# Tuning a helical minibinder against a DUF6855 protein

The starting design was a 91-residue helical minibinder that laid its second helix across a loop-rich face of the target, a DUF6855 domain-containing protein. No experiments stand behind these structures or binding outcomes; all are predictions.

Target sequence: MAAGTRDDPWQLRTPPGSSAYSIHRDETVDPPVLVCQVGSTKLAYHARAVEDLHAWLRERGDWVPLGAADEQKAAAEGTVEAWGRSADNPVGGWYGLRKGYRGRFGMYLPPLLEELGLAELTHEARNNRMRAV

Starting binder: NIEERFFKEAEKIIKEAKKMGKSEFMSEIVDDIIHLIDFAVQSMSQDEFDLEYFLKKINEIGEKIANSKEATKKDKEFFESIKERMIKALQ

Folding the sequences together gives this model.
Amino acid sequence: MAAGTRDDPWQLRTPPGSSAYSIHRDETVDPPVLVCQVGSTKLAYHARAVEDLHAWLRERGDWVPLGAADEQKAAAEGTVEAWGRSADNPVGGWYGLRKGYRGRFGMYLPPLLEELGLAELTHEARNNRMRAV
Amino acid sequence: NIEERFFKEAEKIIKEAKKMGKSEFMSEIVDDIIHLIDFAVQSMSQDEFDLEYFLKKINEIGEKIANSKEATKKDKEFFESIKERMIKALQ
Repeated sequence: MAAGTRDDPWQLRTPPGSSAYSIHRDETVDPPVLVCQVGSTKLAYHARAVEDLHAWLRERGDWVPLGAADEQKAAAEGTVEAWGRSADNPVGGWYGLRKGYRGRFGMYLPPLLEELGLAELTHEARNNRMRAV
Repeated sequence: NIEERFFKEAEKIIKEAKKMGKSEFMSEIVDDIIHLIDFAVQSMSQDEFDLEYFLKKINEIGEKIANSKEATKKDKEFFESIKERMIKALQ
């Protein structure tokens, strides 16, 4: 398993499996961030998203739909995407930090939690969901 | 089925688009295309695909290309080709 550093990032695929991307943790900034590299585009999420999402999934105790929303689209209620921008989550809003690219939390975070052994995805062609391990 | 057809076409388009990103401008356009396709595929897999939103976003990319002094005729023809192919795959 990769170290999740700039030189040894986690190599991931989107939940449908259609596209590859990478994530590394950057602790040189405060608060720390996850740098998500998709092609030449760098997105950023609060690094605490990993532990916060895991804790939330454990509390739910069941399969949670991922959702699909970018920053400009409303997130479907009850999805990981909606939680990742909810006023009620631990950061009080968006985990996404790059203006214009704050969404897609339910797209890029779940594969990381699965890679880390904190969650599992259903790996179905439709209605891919996740739960805490 | 439609999702599988679109997914296969999307893989081809992404591979082709990466070859077209030779300038800084076209590299940004290639990224926009990849991000749109990835979003569309995720949306289909989540049963949340919105055709009107997809068409809005692809047309926004088209406007960037149409307004660019840096986009070549080949770049513009490539974009129109992938737009047609994506729309056809959704039918």

Along helix 2, binder D31, H35 and D38 hydrogen-bonded to target S40, T41 and S19, respectively. Binder F39, Q42, Q46 and the loop residue E48 gathered around target A68, while helices 1 and 3 touched the flanks.

Each round mutated the parent sequence, meaning the best binder so far. Residues belong to the binder unless marked as the target's.

## The end of helix 2 and its neighbors

Round 1 paired F7→K with Q46→N. F7, in helix 1, had rested on target S18, and Q46 had hydrogen-bonded to the target backbone at L66, G67 and N128. The pair greatly weakened predicted binding. K7 only grazed the target, and N46 kept just the bond to target G67, perhaps because asparagine is a carbon shorter.

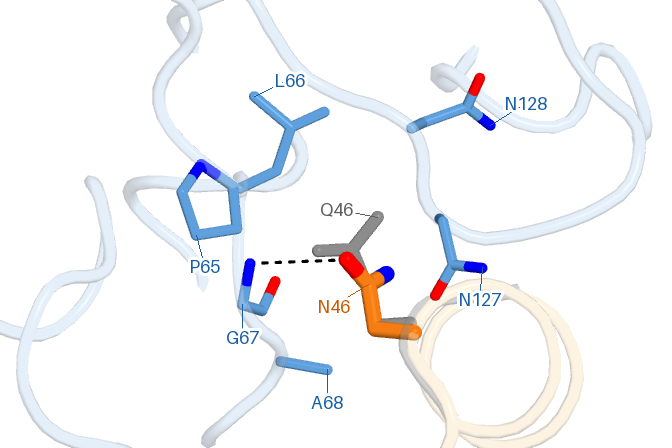
Q46→N near target L66, G67 and N128, with the old side chain gray, the new one orange and target residues blue. In every panel, a dashed line is a polar contact in that particular model; the description keeps to bonds found in a majority of the models.

Round 2 combined Q46→N with D31→S, replacing the aspartate bonded to target S40. What this produced was much weaker modelled binding. S31 found hydrogen bonds to target V38 and T41, but N46 merely leaned on target G67. The missing backbone bonds may have outweighed the new ones.

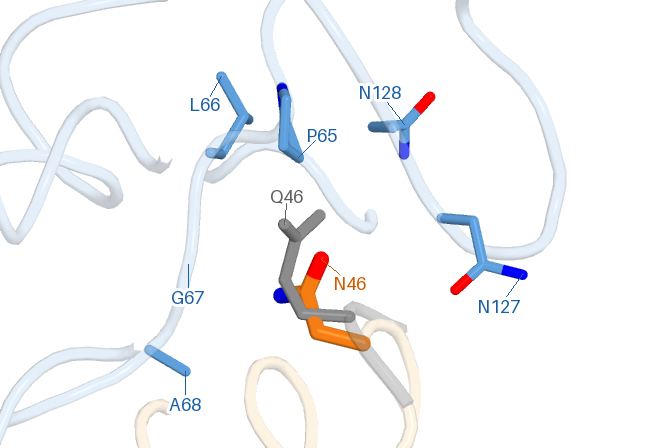
Q46→N beside target G67, A68 and N128.

Round 3 tried Q46→D and K57→R, changing the backbone-binding glutamine and a helix 3 lysine bonded to target Q72. Against the parent sequence, the variant was predicted to bind far more weakly. The binder shifted, D46 bonded to target T14 and S18, and R57 simply lay against target Q72. Aspartate lacks glutamine's hydrogen-bond donor, a plausible handicap here.

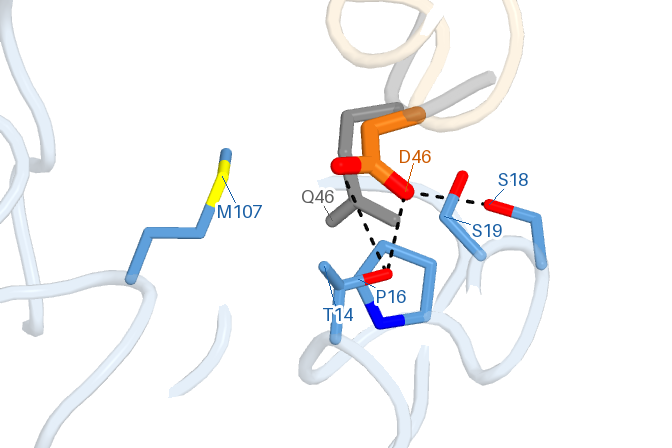
Q46→D near target T14, S18 and M107, with the old binder overlaid on the new pose.

Round 4 put S45→E alongside Q46→D. S45 had touched target P16 and shared a backbone-to-backbone bond with target N127. The prediction flagged a large affinity loss. The binder sat in a different pose, with E45 bonded to target S19 and D46 to target T14, suggesting that adjacent acids suited the original site poorly.

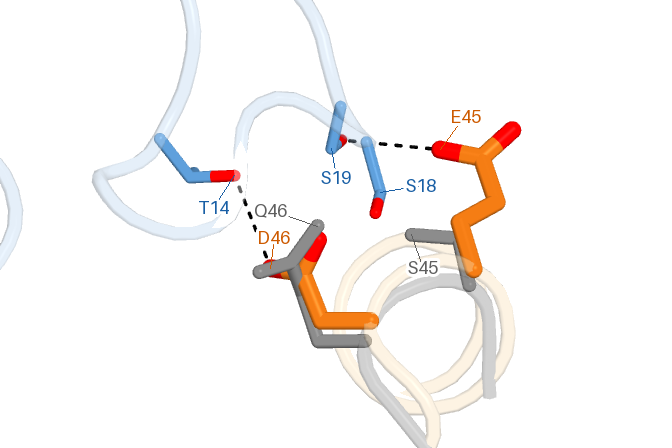
S45→E and Q46→D near target T14, S18 and S19, with the old binder overlaid on the new pose.

Round 5 brought F7→Y, next to target S18, and E48→I. E48 had bonded to the backbone of target A68 and, through its own backbone, to target K73. Computed binding strength shrank sharply. Y7 preserved its contact, while I48 lay against target G67 and A68 without hydrogen bonds, a loss that may have loosened the loop.

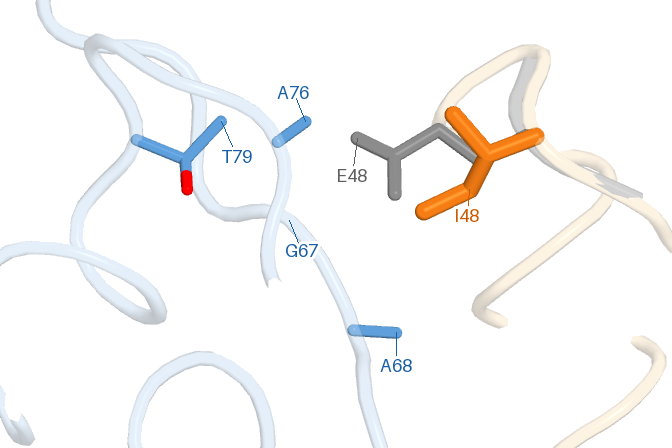
E48→I beside target G67, A68 and A76.

Round 6 involved E3→N and Q46→M, replacing a salt bridge partner of target R126 and the backbone-binding amide. The mutations hurt predicted binding. N3 hardly reached the arginine, and M46 stretched along target P65 to A68. That packing may have partly offset the lost hydrogen bonds.

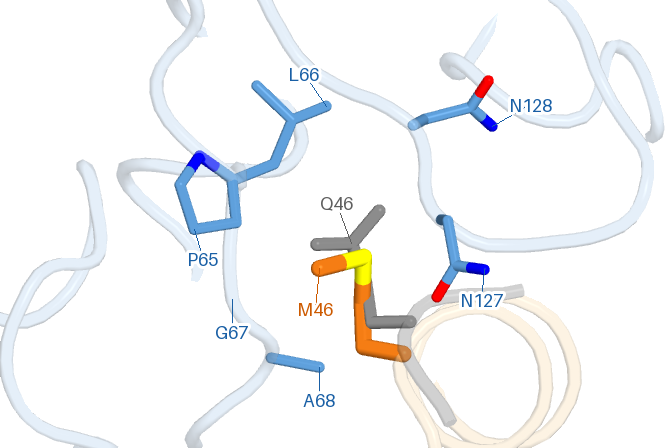
Q46→M along target P65, L66, G67 and A68.

Round 7 made S45→V and Q46→R, at the positions bonded to target N127 and N128. This severely weakened expected binding. No reliable bound arrangement emerged, so contacts could not explain the result.

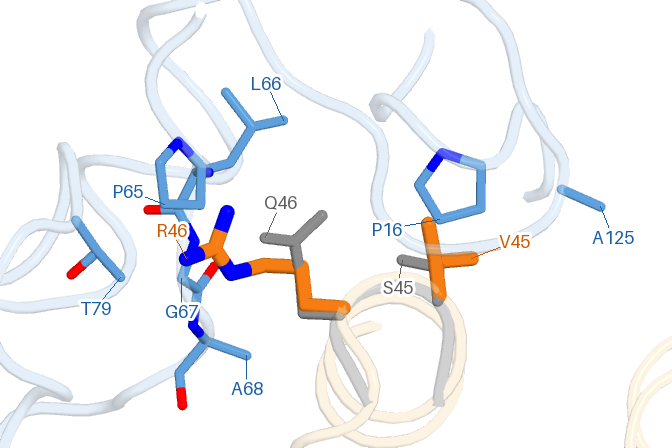
S45→V and Q46→R overlaid on the earlier pose, near target P16, G67 and A125.

Round 8 joined S45→M, beside target P16, with D50→Y, at a loop residue that had only brushed target K73. The result was much weaker predicted binding. The binder's placement was again uncertain, leaving crowding by the larger side chains as only a guess.

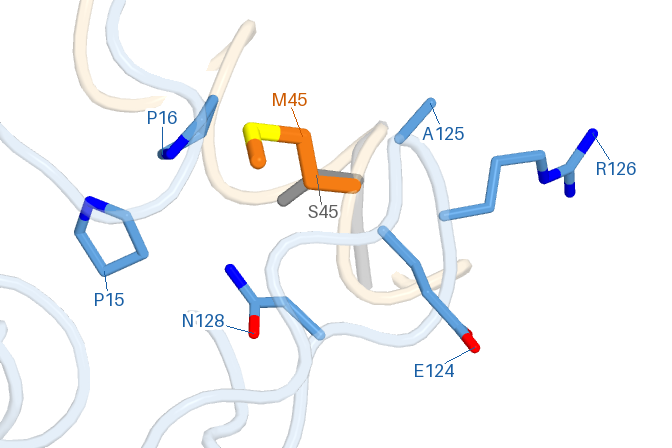
S45→M overlaid on the earlier pose, near target P16, A125 and R126.

Round 9 coupled Q46→D, at the backbone-binding site, with S81→D, a helix 4 position without lasting target contact. Compared with the parent sequence, the variant bound far more weakly in the model. D46 held target G67, but the binder shifted, breaking the bonds from D31 and H35 to target S40 and T41. Aspartate again seemed a poor stand-in for glutamine.

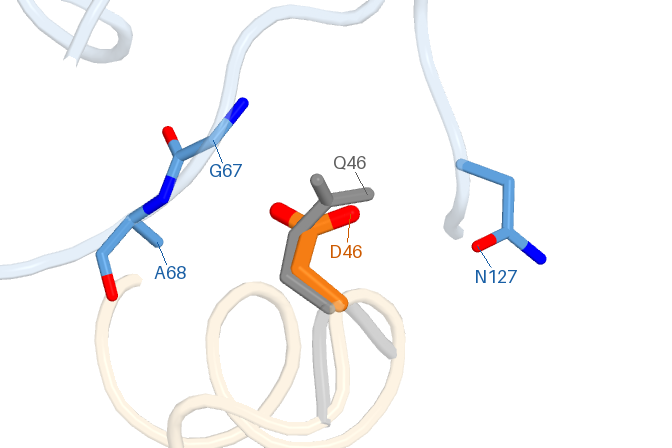
Q46→D near target G67, A68 and N127, with the old binder overlaid on the new pose.

## The flanks and the middle of helix 2

Round 10 tested F7→H and E48→Q, whose original residues had met target S18 and the target loop around A68, respectively. The flag here was a predicted affinity loss. H7 made no lasting contact, and Q48 turned to the backbone of target A76. Either departure could have mattered.

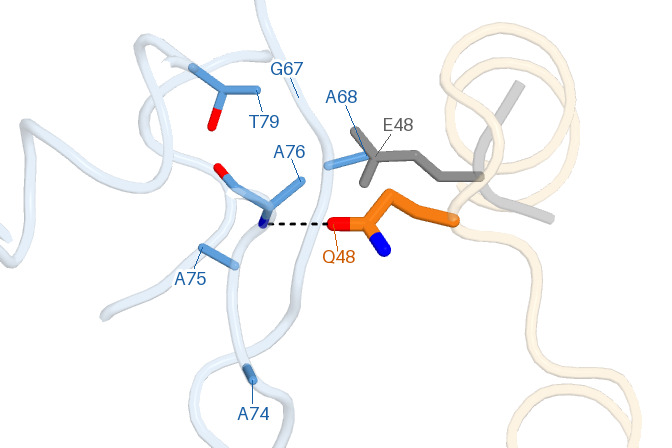
E48→Q among target A68, A74 and A76.

Round 11 introduced D38→Y and D50→P. D38 had bonded to target S19 and touched target M107, while D50 had skimmed target K73. Predicted binding strength fell steeply, and no dependable pose was found. Tyrosine might have been too bulky, or proline might have distorted the loop.

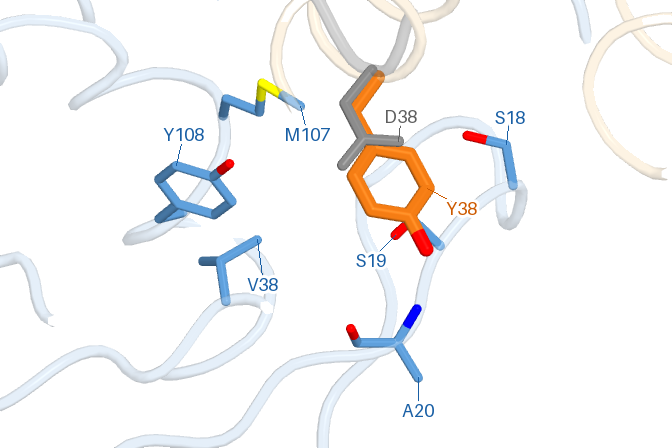
D38→Y overlaid on the earlier pose, near target S19, M107 and Y108.

Round 12 concerned E3→K, reversing the charge facing target R126, and L36→F, at a helix 2 position with no regular contact. Together they hurt modelled binding. K3 still touched the arginine, but the salt bridges from positions 3 and 47 were gone, and F36 only grazed target R104. Charge repulsion was a plausible contributor.

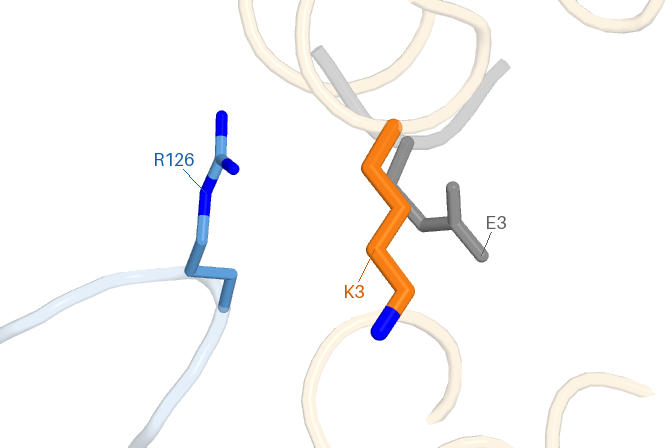
E3→K beside target R126, with the old binder overlaid on the new pose.

Round 13 combined E48→Q with K57→E, altering residues bonded to target A68, Q72 and K73. The combination weakened predicted binding. Q48 moved to the backbone of target A74 and A76, and E57 scarcely reached target Y101 and R104. Glutamine had now strayed twice, hinting that glutamate's charge helped position this side chain.

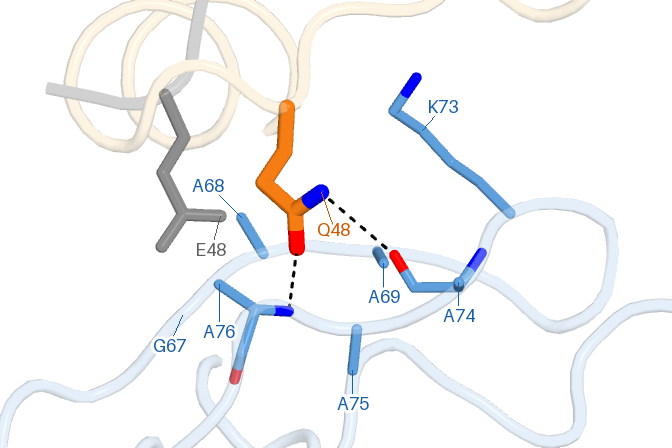
E48→Q near target A68, A74, A75 and A76.

## Along helix 2, the loop and helix 3

Round 14 paired D31→S with I34→F. D31 had bonded to target S40, while I34, a turn along helix 2, had no consistent partner. What the pair produced was tighter predicted binding, and it became the parent sequence. S31 bonded to target T41, F34 settled against target V38, and H35 gained contact with target Y101. Covering a hydrophobic valine with an aromatic ring plausibly helped, though neither mutation was tested alone. D31→S had also appeared in round 2, so its companion apparently mattered.

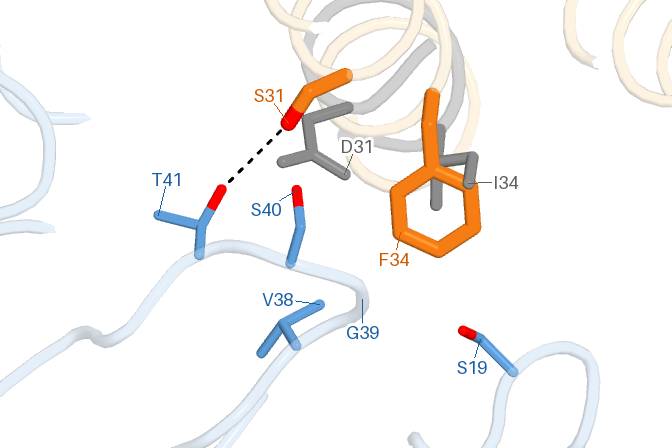
D31→S and I34→F beside target V38, S40 and T41.

Round 15 added E48→T and K57→S, shortening residues bonded to target A68, Q72 and K73. Against the new parent sequence, the variant was expected to bind far more weakly. T48 made only glancing contacts and S57 no steady ones, while the binder shifted and lost the contacts of S31 and F34. The shorter side chains probably could not reach their former partners.

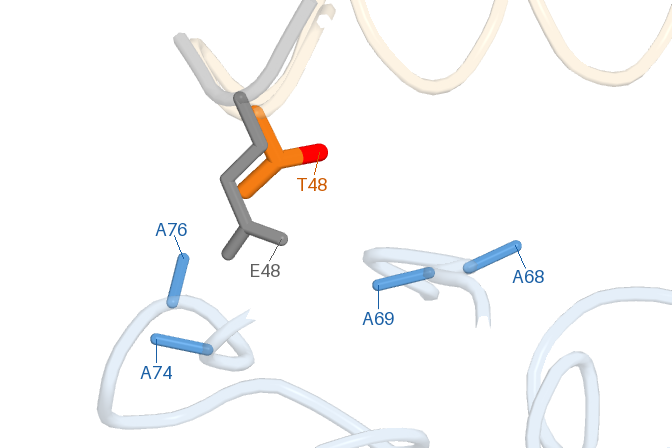
E48→T near target A68, A69 and A76, with the old binder overlaid on the new pose.

Round 16 made Q42→E and M44→L in helix 2. Q42 had bonded to the backbone of target G67 and nestled against target A68 and M107; the backbone of M44 had bonded to target R126. The prediction flagged a large drop in affinity. In a shifted pose, E42 met target R126 and N127, and L44 disengaged. Swapping a hydrogen-bond donor for a negative charge may have drawn position 42 toward the arginine.

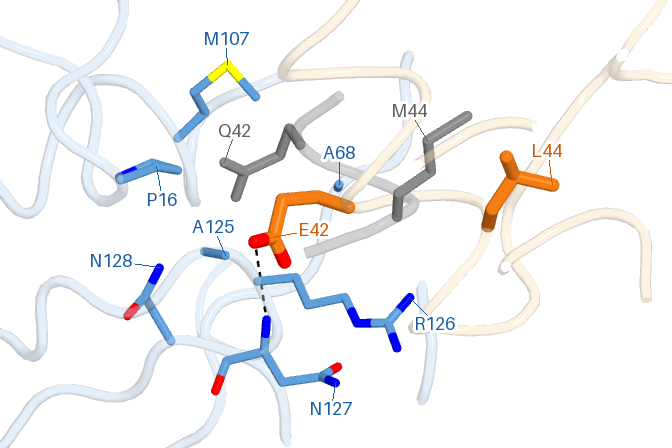
Q42→E and M44→L near target A68, M107, R126 and N127.

Round 17 tried D50→S and K64→M. D50 had brushed target K73, and K64, in helix 3, had lacked a steady contact. Predicted binding strength grew, and both mutations were kept. S50 and M64 only skimmed target D70 and S40, respectively, but the binder shifted. D32 engaged target G39 and S40, while S31 and H35 released target T41 and F34 left target V38. The mutated residues' own contacts did not explain the gain; removing their charges may have favored the new seating.

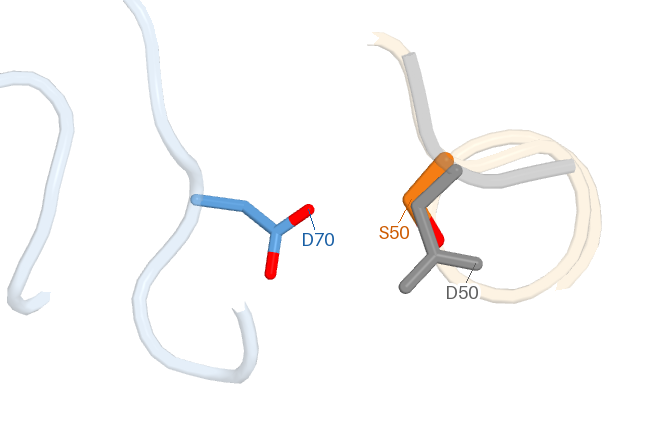
D50→S near target D70, with the old binder overlaid on the new pose.

## The whole interface

The best design came from round 17. It carried D31→S, I34→F, D50→S and K64→M, and was predicted to bind far better than the start.

Final binder: NIEERFFKEAEKIIKEAKKMGKSEFMSEIVSDIFHLIDFAVQSMSQDEFSLEYFLKKINEIGEMIANSKEATKKDKEFFESIKERMIKALQ

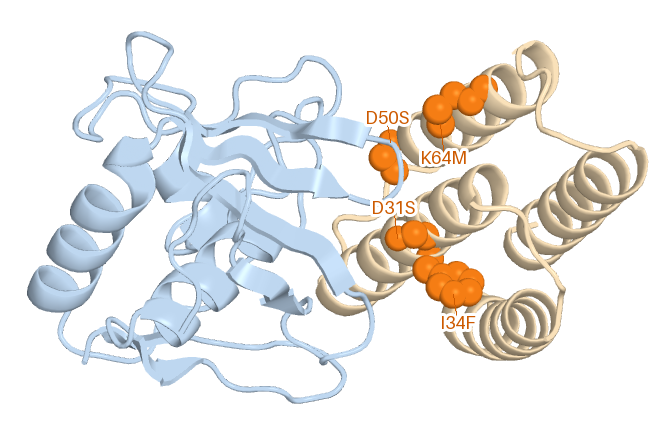
The final complex, with the target pale blue, the binder pale orange and side chains that differ from the start as orange spheres.

The predictions favored a largely polar helix 2 that hydrogen-bonded to the target's hydroxyl groups and exposed backbone. In the final pose, acidic D32 engaged target S40 and T41, and D38 engaged target T14, S18 and S19. Rings supplied packing, with H35 against target Y21, V38 and Y108, and F39 against target A68, D70, R104 and M107.

Around that core, the favored designs kept long polar side chains: glutamines at 42 and 46 for the target backbone, glutamate at 48 for the loop around target A68, glutamate at 3 for target R126, and lysine at 57, which ended up joining Y53 at target G100.

Because mutations came in pairs, individual preferences remain inferences. Still, the predictions argued against replacing Q46 or E48, adding bulk at 38 or 45, putting an acid at 42, or reversing the charge at 3 or 57. They favored preserving that network and adjusting its edges, with small serines at 31 and 50 and hydrophobic side chains at 34 and 64.